# Nanobody mutations at the SecB interface

The starting design was a nanobody modelled with its CDR3 lying along a strand of the target, the preprotein translocase subunit SecB from Bacillota. All structures were predictions, and each effect on binding was computed from them rather than measured.

Target sequence: MEKIYERLIQMVDLNNLYLHSISSKRYYPDPFQGNVDVDIGMSQRLEYYKDDFFAALAIFYIHAREENNPENKVFDIEFSYILEYRLQKSNDIHLEKEGLEEAIKLFVQRNVPVNIWPYARELISQLTMRMGFPPLLIGTYKYIPQSSASSE

Starting nanobody: EVQLVESGGGLVQPGGSLRLSCAASGRTFLLNIMAWFRQAPGQEREFVAGIVWLLDKTLYADSVRGRFTNSRDNSKNTLYLQMNSLRAEDTAVYYCAAGEDIRIARYWRESDLDYWGQGTLVTVSS

Co-folded model of the target and the binder:
Amino acid sequence: MEKIYERLIQMVDLNNLYLHSISSKRYYPDPFQGNVDVDIGMSQRLEYYKDDFFAALAIFYIHAREENNPENKVFDIEFSYILEYRLQKSNDIHLEKEGLEEAIKLFVQRNVPVNIWPYARELISQLTMRMGFPPLLIGTYKYIPQSSASSE
Amino acid sequence: EVQLVESGGGLVQPGGSLRLSCAASGRTFLLNIMAWFRQAPGQEREFVAGIVWLLDKTLYADSVRGRFTNSRDNSKNTLYLQMNSLRAEDTAVYYCAAGEDIRIARYWRESDLDYWGQGTLVTVSS
Repeated sequence: MEKIYERLIQMVDLNNLYLHSISSKRYYPDPFQGNVDVDIGMSQRLEYYKDDFFAALAIFYIHAREENNPENKVFDIEFSYILEYRLQKSNDIHLEKEGLEEAIKLFVQRNVPVNIWPYARELISQLTMRMGFPPLLIGTYKYIPQSSASSE
Repeated sequence: EVQLVESGGGLVQPGGSLRLSCAASGRTFLLNIMAWFRQAPGQEREFVAGIVWLLDKTLYADSVRGRFTNSRDNSKNTLYLQMNSLRAEDTAVYYCAAGEDIRIARYWRESDLDYWGQGTLVTVSS
């Protein structure tokens, strides 16, 4: 169950966040007049864990294609961030060594997207604007751990 | 490891309703998306409906929008597909699928999902 995870959340501090990699490409210089399909993907994984420190990698892909002509590329953006976390010592929190790595992986799955989302929104907006497009603003991220059964 | 088991398929007349269930077991806490796909005989598997957990967002293929409702019961790790106003072209094997990565698109492809159920048959005939 998630008691270890809930205790972990109370102990975790985001100590560092930095761009790991970035690439972007605008494919077409001629006037664009049609609708664009934008596919956004994000993945994250635990990259390192030892003692009171762990690091996660968050990877974003944004692919834009013409709506009815997916072979006609409009732009591609890819970037990744490293997020570094430390576990704050607490007199009141017991963390079992068994199951702690699983709880950290759950933190990476659920909390890392929340922590990185504003940075991704800003970078995507800047890159699309600098490519000469209207800025692409990805929506607000809300952490909803299990309460929403298909509402919205 | 995540395992998905579909149920609720059967025979129904045009205009009828049916509710599919997908029970998830194993390491379900790592899932960020869940979806329904379907495959008619001789056809490729196609996206029907999806849920993006962390964005509280549901997605529907155009052919089912307004007729099908995708929902999840968090306490039972179960995904539901309520199918109303069924038509003969809805006849297919319906598959539950799930993925660990967040995806935002107009529809999802098979490659976007990591885990698949074995399917449940839905037949709509008069």

Residues are numbered sequentially along each chain, without an antibody numbering scheme. In CDR3, Ile102 and Ile104 paired backbone to backbone with the target's Met42 and Ile40, while Arg106 formed a salt bridge with the target's Asp37. CDR1 lay against a helix, where Arg27 bridged to the target's Glu102. CDR2 rested on the target's Tyr141 and Ile144.

## Trial 1: N32W, L54I, D56T, E100N

The binder's Asn32 and Leu54 only grazed the target, Asp56 packed on its Ile144, and Glu100 had a backbone hydrogen bond with its Gln109. Mutating them together was predicted to impair binding. No reliable pose emerged, so the cause could not be traced, and the starting design remained the parent sequence.

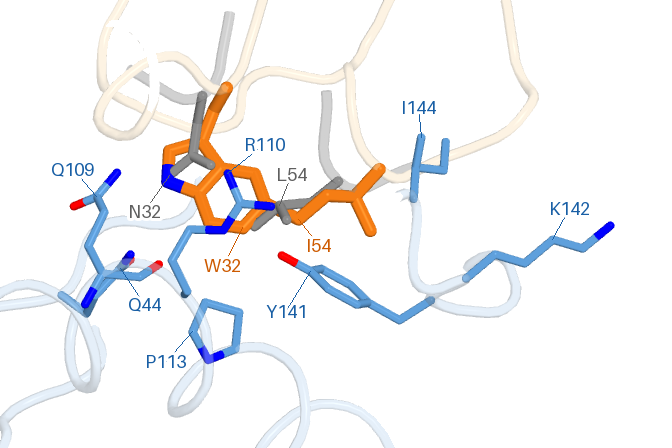
L54I and N32W near the target's Gln109, Arg110 and Tyr141, with old side chains gray, new ones orange and target residues blue. In every panel, a dashed line is a polar contact in that particular model; only those that persist from model to model count as bonds in the text.

## Trial 2: F29D, D101N

Phe29 in CDR1 brushed the target's Leu106, and Asp101 in CDR3 packed on its Ser43. Predicted affinity increased, and this variant became the parent sequence. Asp29 packed on the target's Leu106 and Arg110, despite the like charge of Glu2 nearby, and Asn101 kept the Ser43 contact. The pose shifted, bringing the binder's Leu55 onto the target's Trp117 and ending a like-charge approach of Arg27 to the target's Lys105. This reseating may explain the gain, but neither mutation was isolated.

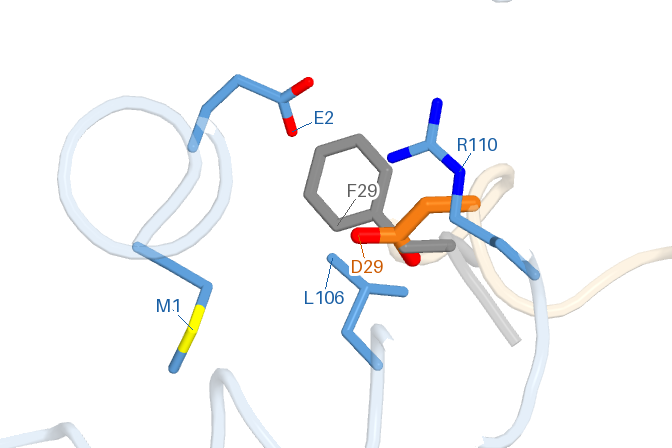
F29D beside the target's Glu2, Leu106 and Arg110.

## Trial 3: A105Y

The binder's Ala105 packed on the target's Asp39, next to the paired backbones. Tyrosine here was computed to be strongly unfavorable and was discarded. The complex could no longer be placed with confidence, perhaps because a bulky ring does not fit where a methyl group lets the strands lie close.

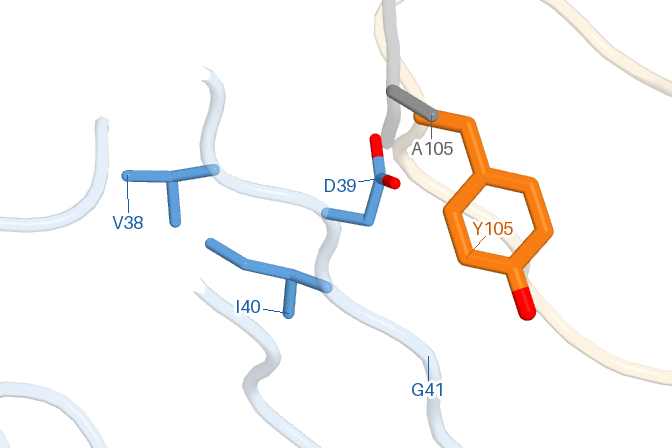
A105Y against the target strand from Val38 to Gly41.

## Trial 4: L55D, D56Y, N101L, R103G

Leu55 packed on the target's Trp117 and Tyr141, while Asp56 had no steady partner. Asn101 lay on the target's Ser43, and Arg103 bridged to its Asp39. The variant came out far behind in the prediction and was dropped. It had no dependable pose. Putting a charge against aromatic rings and deleting a salt bridge are both plausible causes.

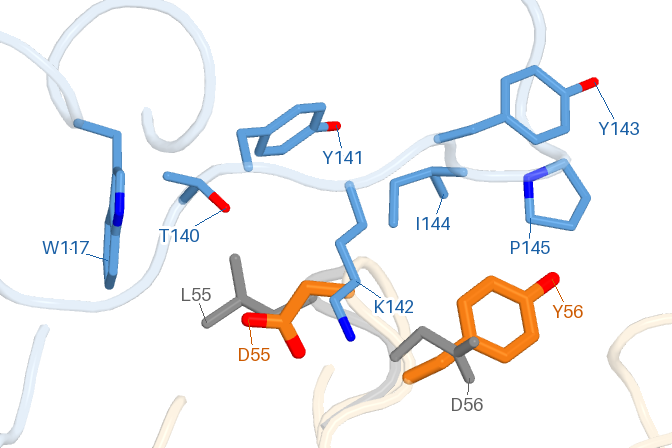
L55D and D56Y near the target's Trp117, Tyr141 and Ile144, with the variant laid onto the earlier design's pose.

## Trial 5: E100L

Glu100 in CDR3 met the target's Gln109 through a backbone hydrogen bond. Leucine was predicted to be advantageous and was carried forward. The bond survived, and the pose shifted: Leu30 now packed on the target's Gln109, Ile104 packed on its Gly139, and Lys57 hydrogen-bonded to that glycine's backbone. Leucine added no contact of its own, so shedding an unpaired charge may have helped indirectly by letting the loops settle.

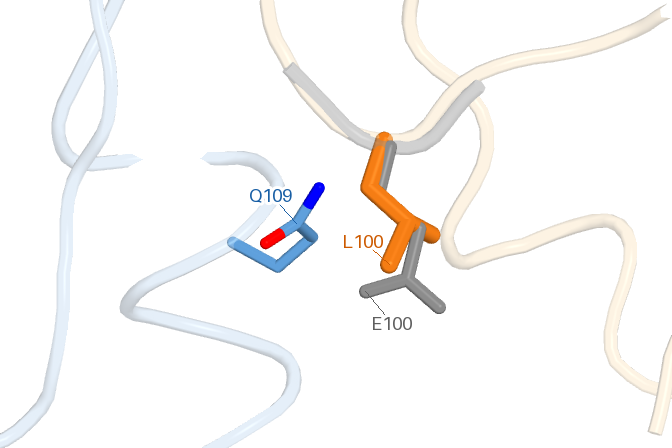
E100L next to the target's Gln109.

## Trial 6: D29I, I104F

Asp29 rested on the target's Leu106. Ile104 paired with the backbone of the target's Ile40 and packed on its Trp117, Gly139 and Tyr141. Predicted affinity decreased sharply, and neither mutation was kept. No trustworthy pose remained. Phenylalanine may be too large for the space that isoleucine filled, although D29I could also have contributed.

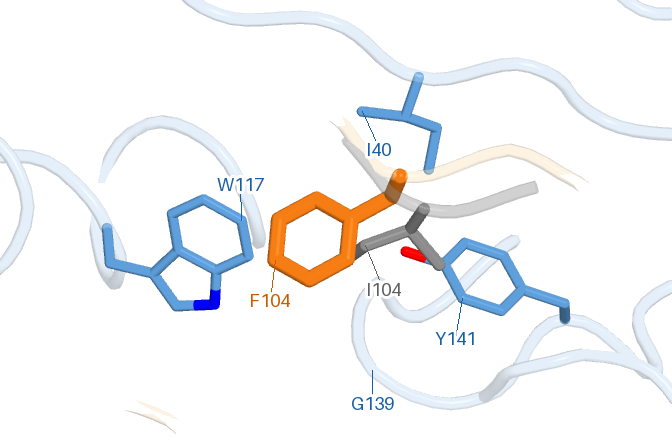
I104F among the target's Ile40, Trp117, Gly139 and Tyr141.

## Trial 7: L54I, L100V, R103W, R106Q

Leu54 by now packed on the target's Pro113, Val114 and Trp117, and Leu100 kept its bond to Gln109. Arg103 bridged to the target's Asp39, and Arg106 to its Asp37 and Glu67. This set was predicted to be severely damaging and was rejected. The binding mode became uncertain. Removing the arginines from an acidic surface is a likely reason, though it was not tested separately.

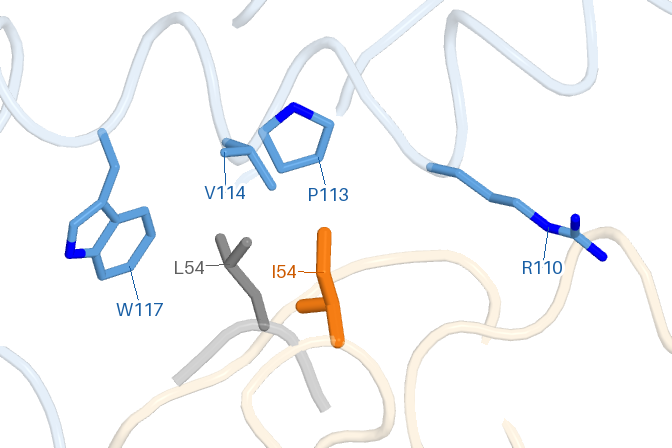
L54I beside the target's Pro113, Val114 and Trp117.

## Trial 8: D29S, N32S, L54I, I104L

Asp29 touched the target's Leu106, and Asn32 skimmed its Gln44 and Gln109. Leu54 and Ile104 both packed on the target's Trp117. The combination was computed to be highly unfavorable, leaving the parent sequence unchanged. It gave no convincing pose. Swapping leucine and isoleucine keeps the volume but moves the branch point, which might matter around Trp117, though the serines cannot be ruled out.

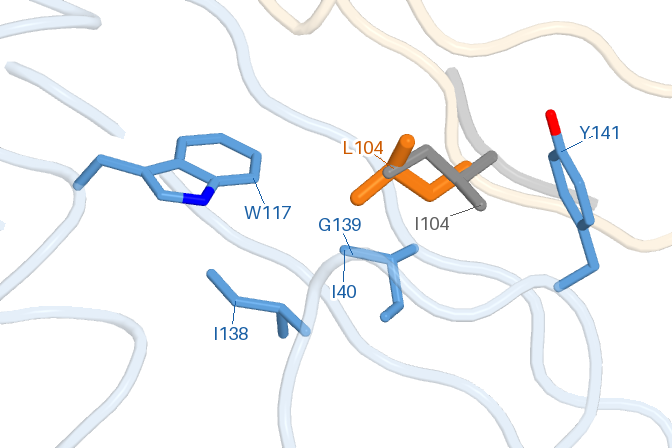
I104L near the target's Ile40, Trp117 and Tyr141.

## Trial 9: L30Y, N32Q, L54F, L55P

Leu30 packed on the target's Gln109 and had a backbone hydrogen bond with it, whereas Asn32 hardly reached it. Leu54 covered the target's Pro113, Val114 and Trp117, with Leu55 also on Trp117. The variant came out ahead in the prediction and became the parent sequence.

Tyr30 kept the old contacts and extended onto the target's Leu106, and the longer Gln32 hydrogen-bonded to the backbone of Gln109. Phe54 and Pro55 took over the leucines' packing. The binder's Ile102 gained packing on the target's Pro113, while Arg106 lost its bridge to the target's Glu67. Fuller coverage of the helical surface probably helped, but the credit belongs to the set.

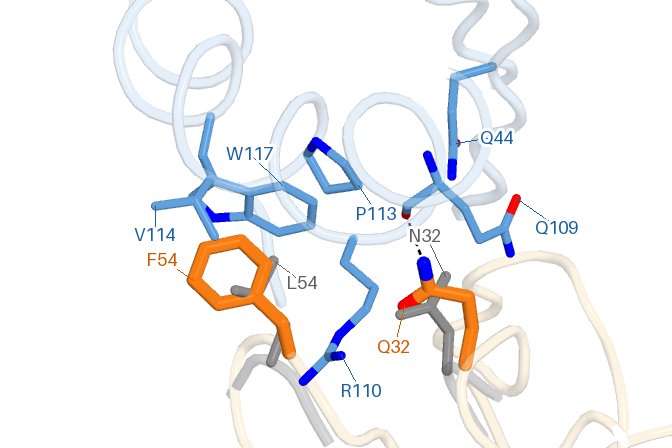
L54F and N32Q near the target's Gln109, Pro113, Val114 and Trp117.

## Trial 10: Y30W, K57Q

Tyr30 packed on the target's Leu106 and Gln109, and Lys57 only grazed its Gly139. The pair was predicted to be tolerated, without a gain, and was not adopted. Trp30 also reached the target's Lys105, Gln57 hydrogen-bonded to the Gly139 backbone, and Arg27 bridged to the target's Glu102. These additions apparently counted for little, although the helix had room for a larger ring.

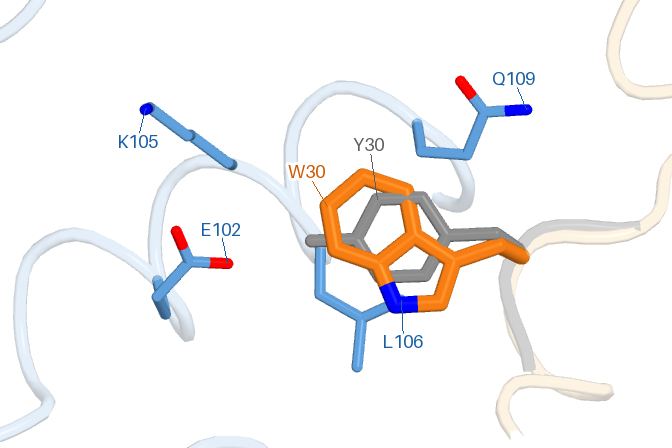
Y30W along the target's Lys105, Leu106 and Gln109.

## Trial 11: K57L, R109K

The binder's Lys57 and Arg109 made only glancing contact with the target's Gly139 and Asp39, respectively. Predicted affinity stayed about level, so the parent sequence stood. Leu57 packed on Gly139, and Lys109 had no steady partner, suggesting that both positions were peripheral.

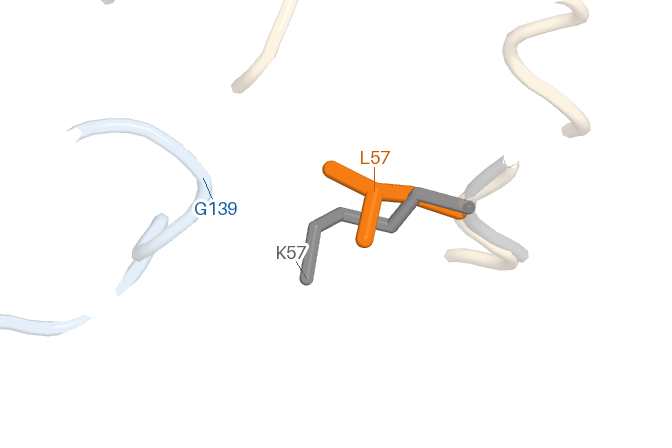
K57L beside the target's Gly139.

## Trial 12: K57L

Here Lys57, at the edge of the target's Gly139, was mutated alone. The change was computed to be neutral and was not retained. Leu57 again packed on Gly139, and Tyr30 gained a hydrogen bond to the backbone of the target's Leu106, but Ile104 lost its packing on the target's Tyr141. Such small gains and losses may have cancelled.

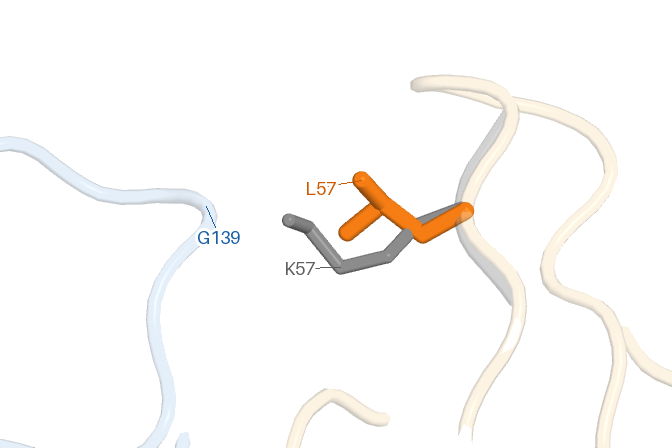
K57L on its own, with the target's Gly139.

## Trial 13: W53F, R109K

The binder's Trp53 had no consistent target contact, and its Arg109 brushed the target's Asp39. This variant drew level in the prediction and was set aside. Neither new side chain engaged the target steadily. Arg106 regained its bridge to the target's Glu67 and hydrogen-bonded to its Asn68, which suggests that these loop contacts added little.

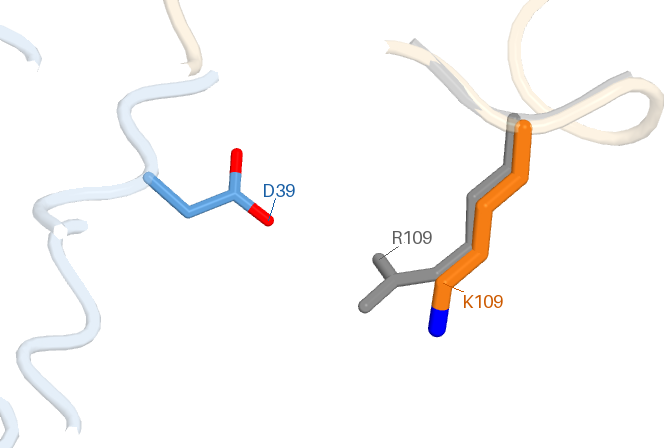
R109K near the target's Asp39.

## Trial 14: Y30D, F54G, L100P, I102L

Tyr30 and Leu100 contacted the target's Gln109, and Phe54 covered its Pro113, Val114 and Trp117. Ile102 paired with the target's Met42 and also packed on its Pro113 and Trp117. The mutations were predicted to impair binding greatly and were discarded.

In a shifted pose, Asp30 and Gly54 lacked the packing of the rings they replaced, Pro100 lost the bond to Gln109, and Leu102 kept the strand pairing but left Pro113. Gln32 lost its hydrogen bond too. New contacts, including a bridge from Asp29 to the target's Arg110, apparently could not make up for the uncovered helical surface.

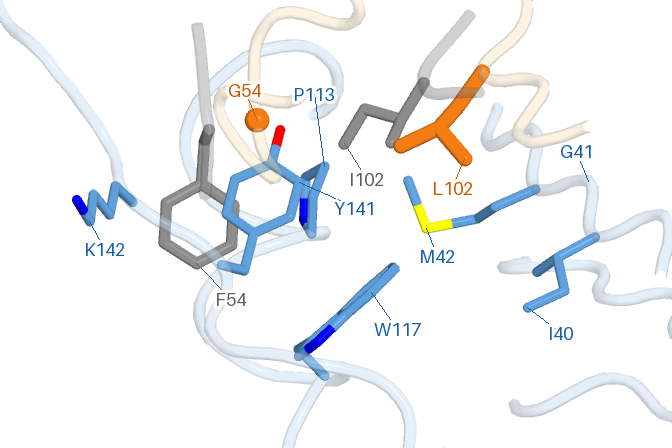
I102L and F54G near the target's Met42, Pro113, Trp117 and Lys142.

## Trial 15: F54M, L59G, I104L, R106Y

Phe54 and Ile104 packed on the target's Trp117. Leu59, Ile104 and Arg106 all touched its Tyr141, and Arg106 bridged to its Asp37. Predicted affinity decreased steeply, and the parent sequence was retained. The pose could not be established, plausibly because aromatic packing and a charge pair were disturbed at once.

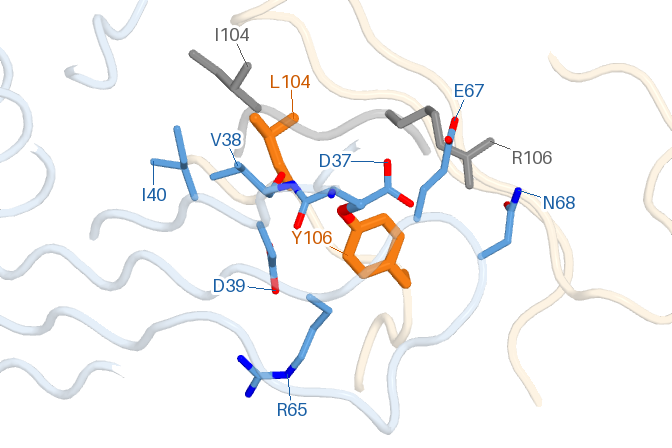
I104L and R106Y near the target's Asp37, Ile40 and Glu67.

## Trial 16: D29T, Y30L, F54L, N101H

Asp29 and Tyr30 packed on the target's Leu106, Phe54 on its Pro113, Val114 and Trp117, and Asn101 on its Ser43. This variant fell far behind in the prediction and was not kept. Thr29 only skimmed Leu106, Leu30 no longer packed on it, and Leu54 lost Val114, while His101 stayed on Ser43. Thinner packing on the helical surface was the likely cost.

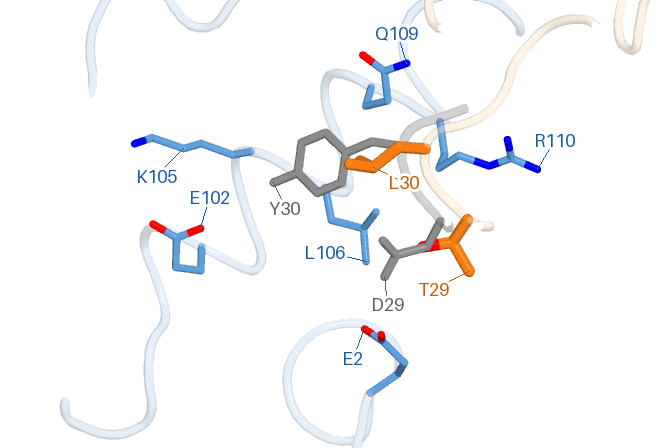
Y30L and D29T near the target's Leu106, Gln109 and Arg110.

## Trial 17: F54L, K57L

Phe54 lay on the target's Pro113, Val114 and Trp117, with Lys57 grazing its Gly139. The pair was computed to be unfavorable and was dropped. Leu54 touched the same residues, and Leu57 packed on Gly139. Since K57L alone had been neutral, F54L was probably responsible. The contacts did not explain the loss, but a ring may cover this patch more fully than leucine.

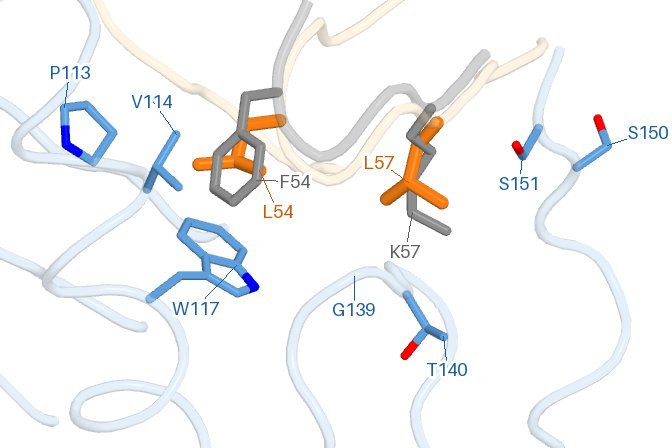
F54L and K57L near the target's Pro113, Val114, Trp117 and Gly139.

## Final design

The best design came from trial 9 and carried F29D, L30Y, N32Q, L54F, L55P, E100L and D101N. Its interface was modelled with confidence, and it was predicted to bind far better than the starting design.

Final nanobody: EVQLVESGGGLVQPGGSLRLSCAASGRTDYLQIMAWFRQAPGQEREFVAGIVWFPDKTLYADSVRGRFTNSRDNSKNTLYLQMNSLRAEDTAVYYCAAGLNIRIARYWRESDLDYWGQGTLVTVSS

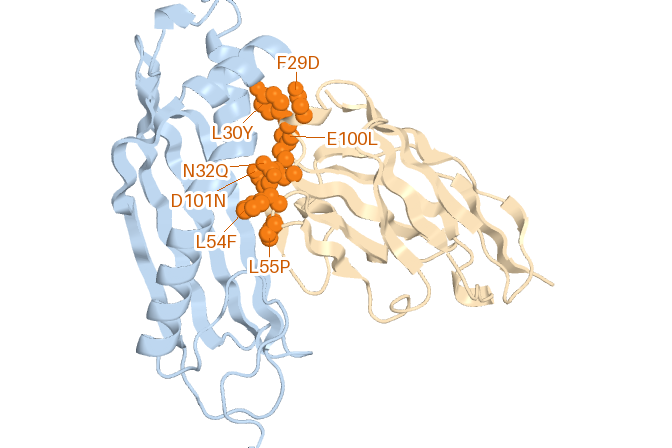
The final complex, with the target pale blue, the binder pale orange and side chains that differ from the start as orange spheres.

## What the predictions favor

The predictions favored a CDR3 paired with the target's strand. Binder positions 102 and 104 held isoleucines that packed on the target's Trp117, position 105 stayed small, and arginines at 103 and 106 met the target's Asp39 and Asp37. On the helical surface, they favored tyrosine or tryptophan at binder position 30 and phenylalanine at 54. Leucine was preferred to glutamate at 100. Asp29, Gln32, Pro55 and Asn101 belonged to favorable combinations but were never isolated, and binder positions 53, 57 and 109 tolerated the changes tried.

The clearest thing to avoid was a bulky ring at binder position 105. Variants that replaced Ile104, removed Arg103 or Arg106, or lost the ring at 30 or 54 also came out behind in the prediction, although each carried other mutations as well.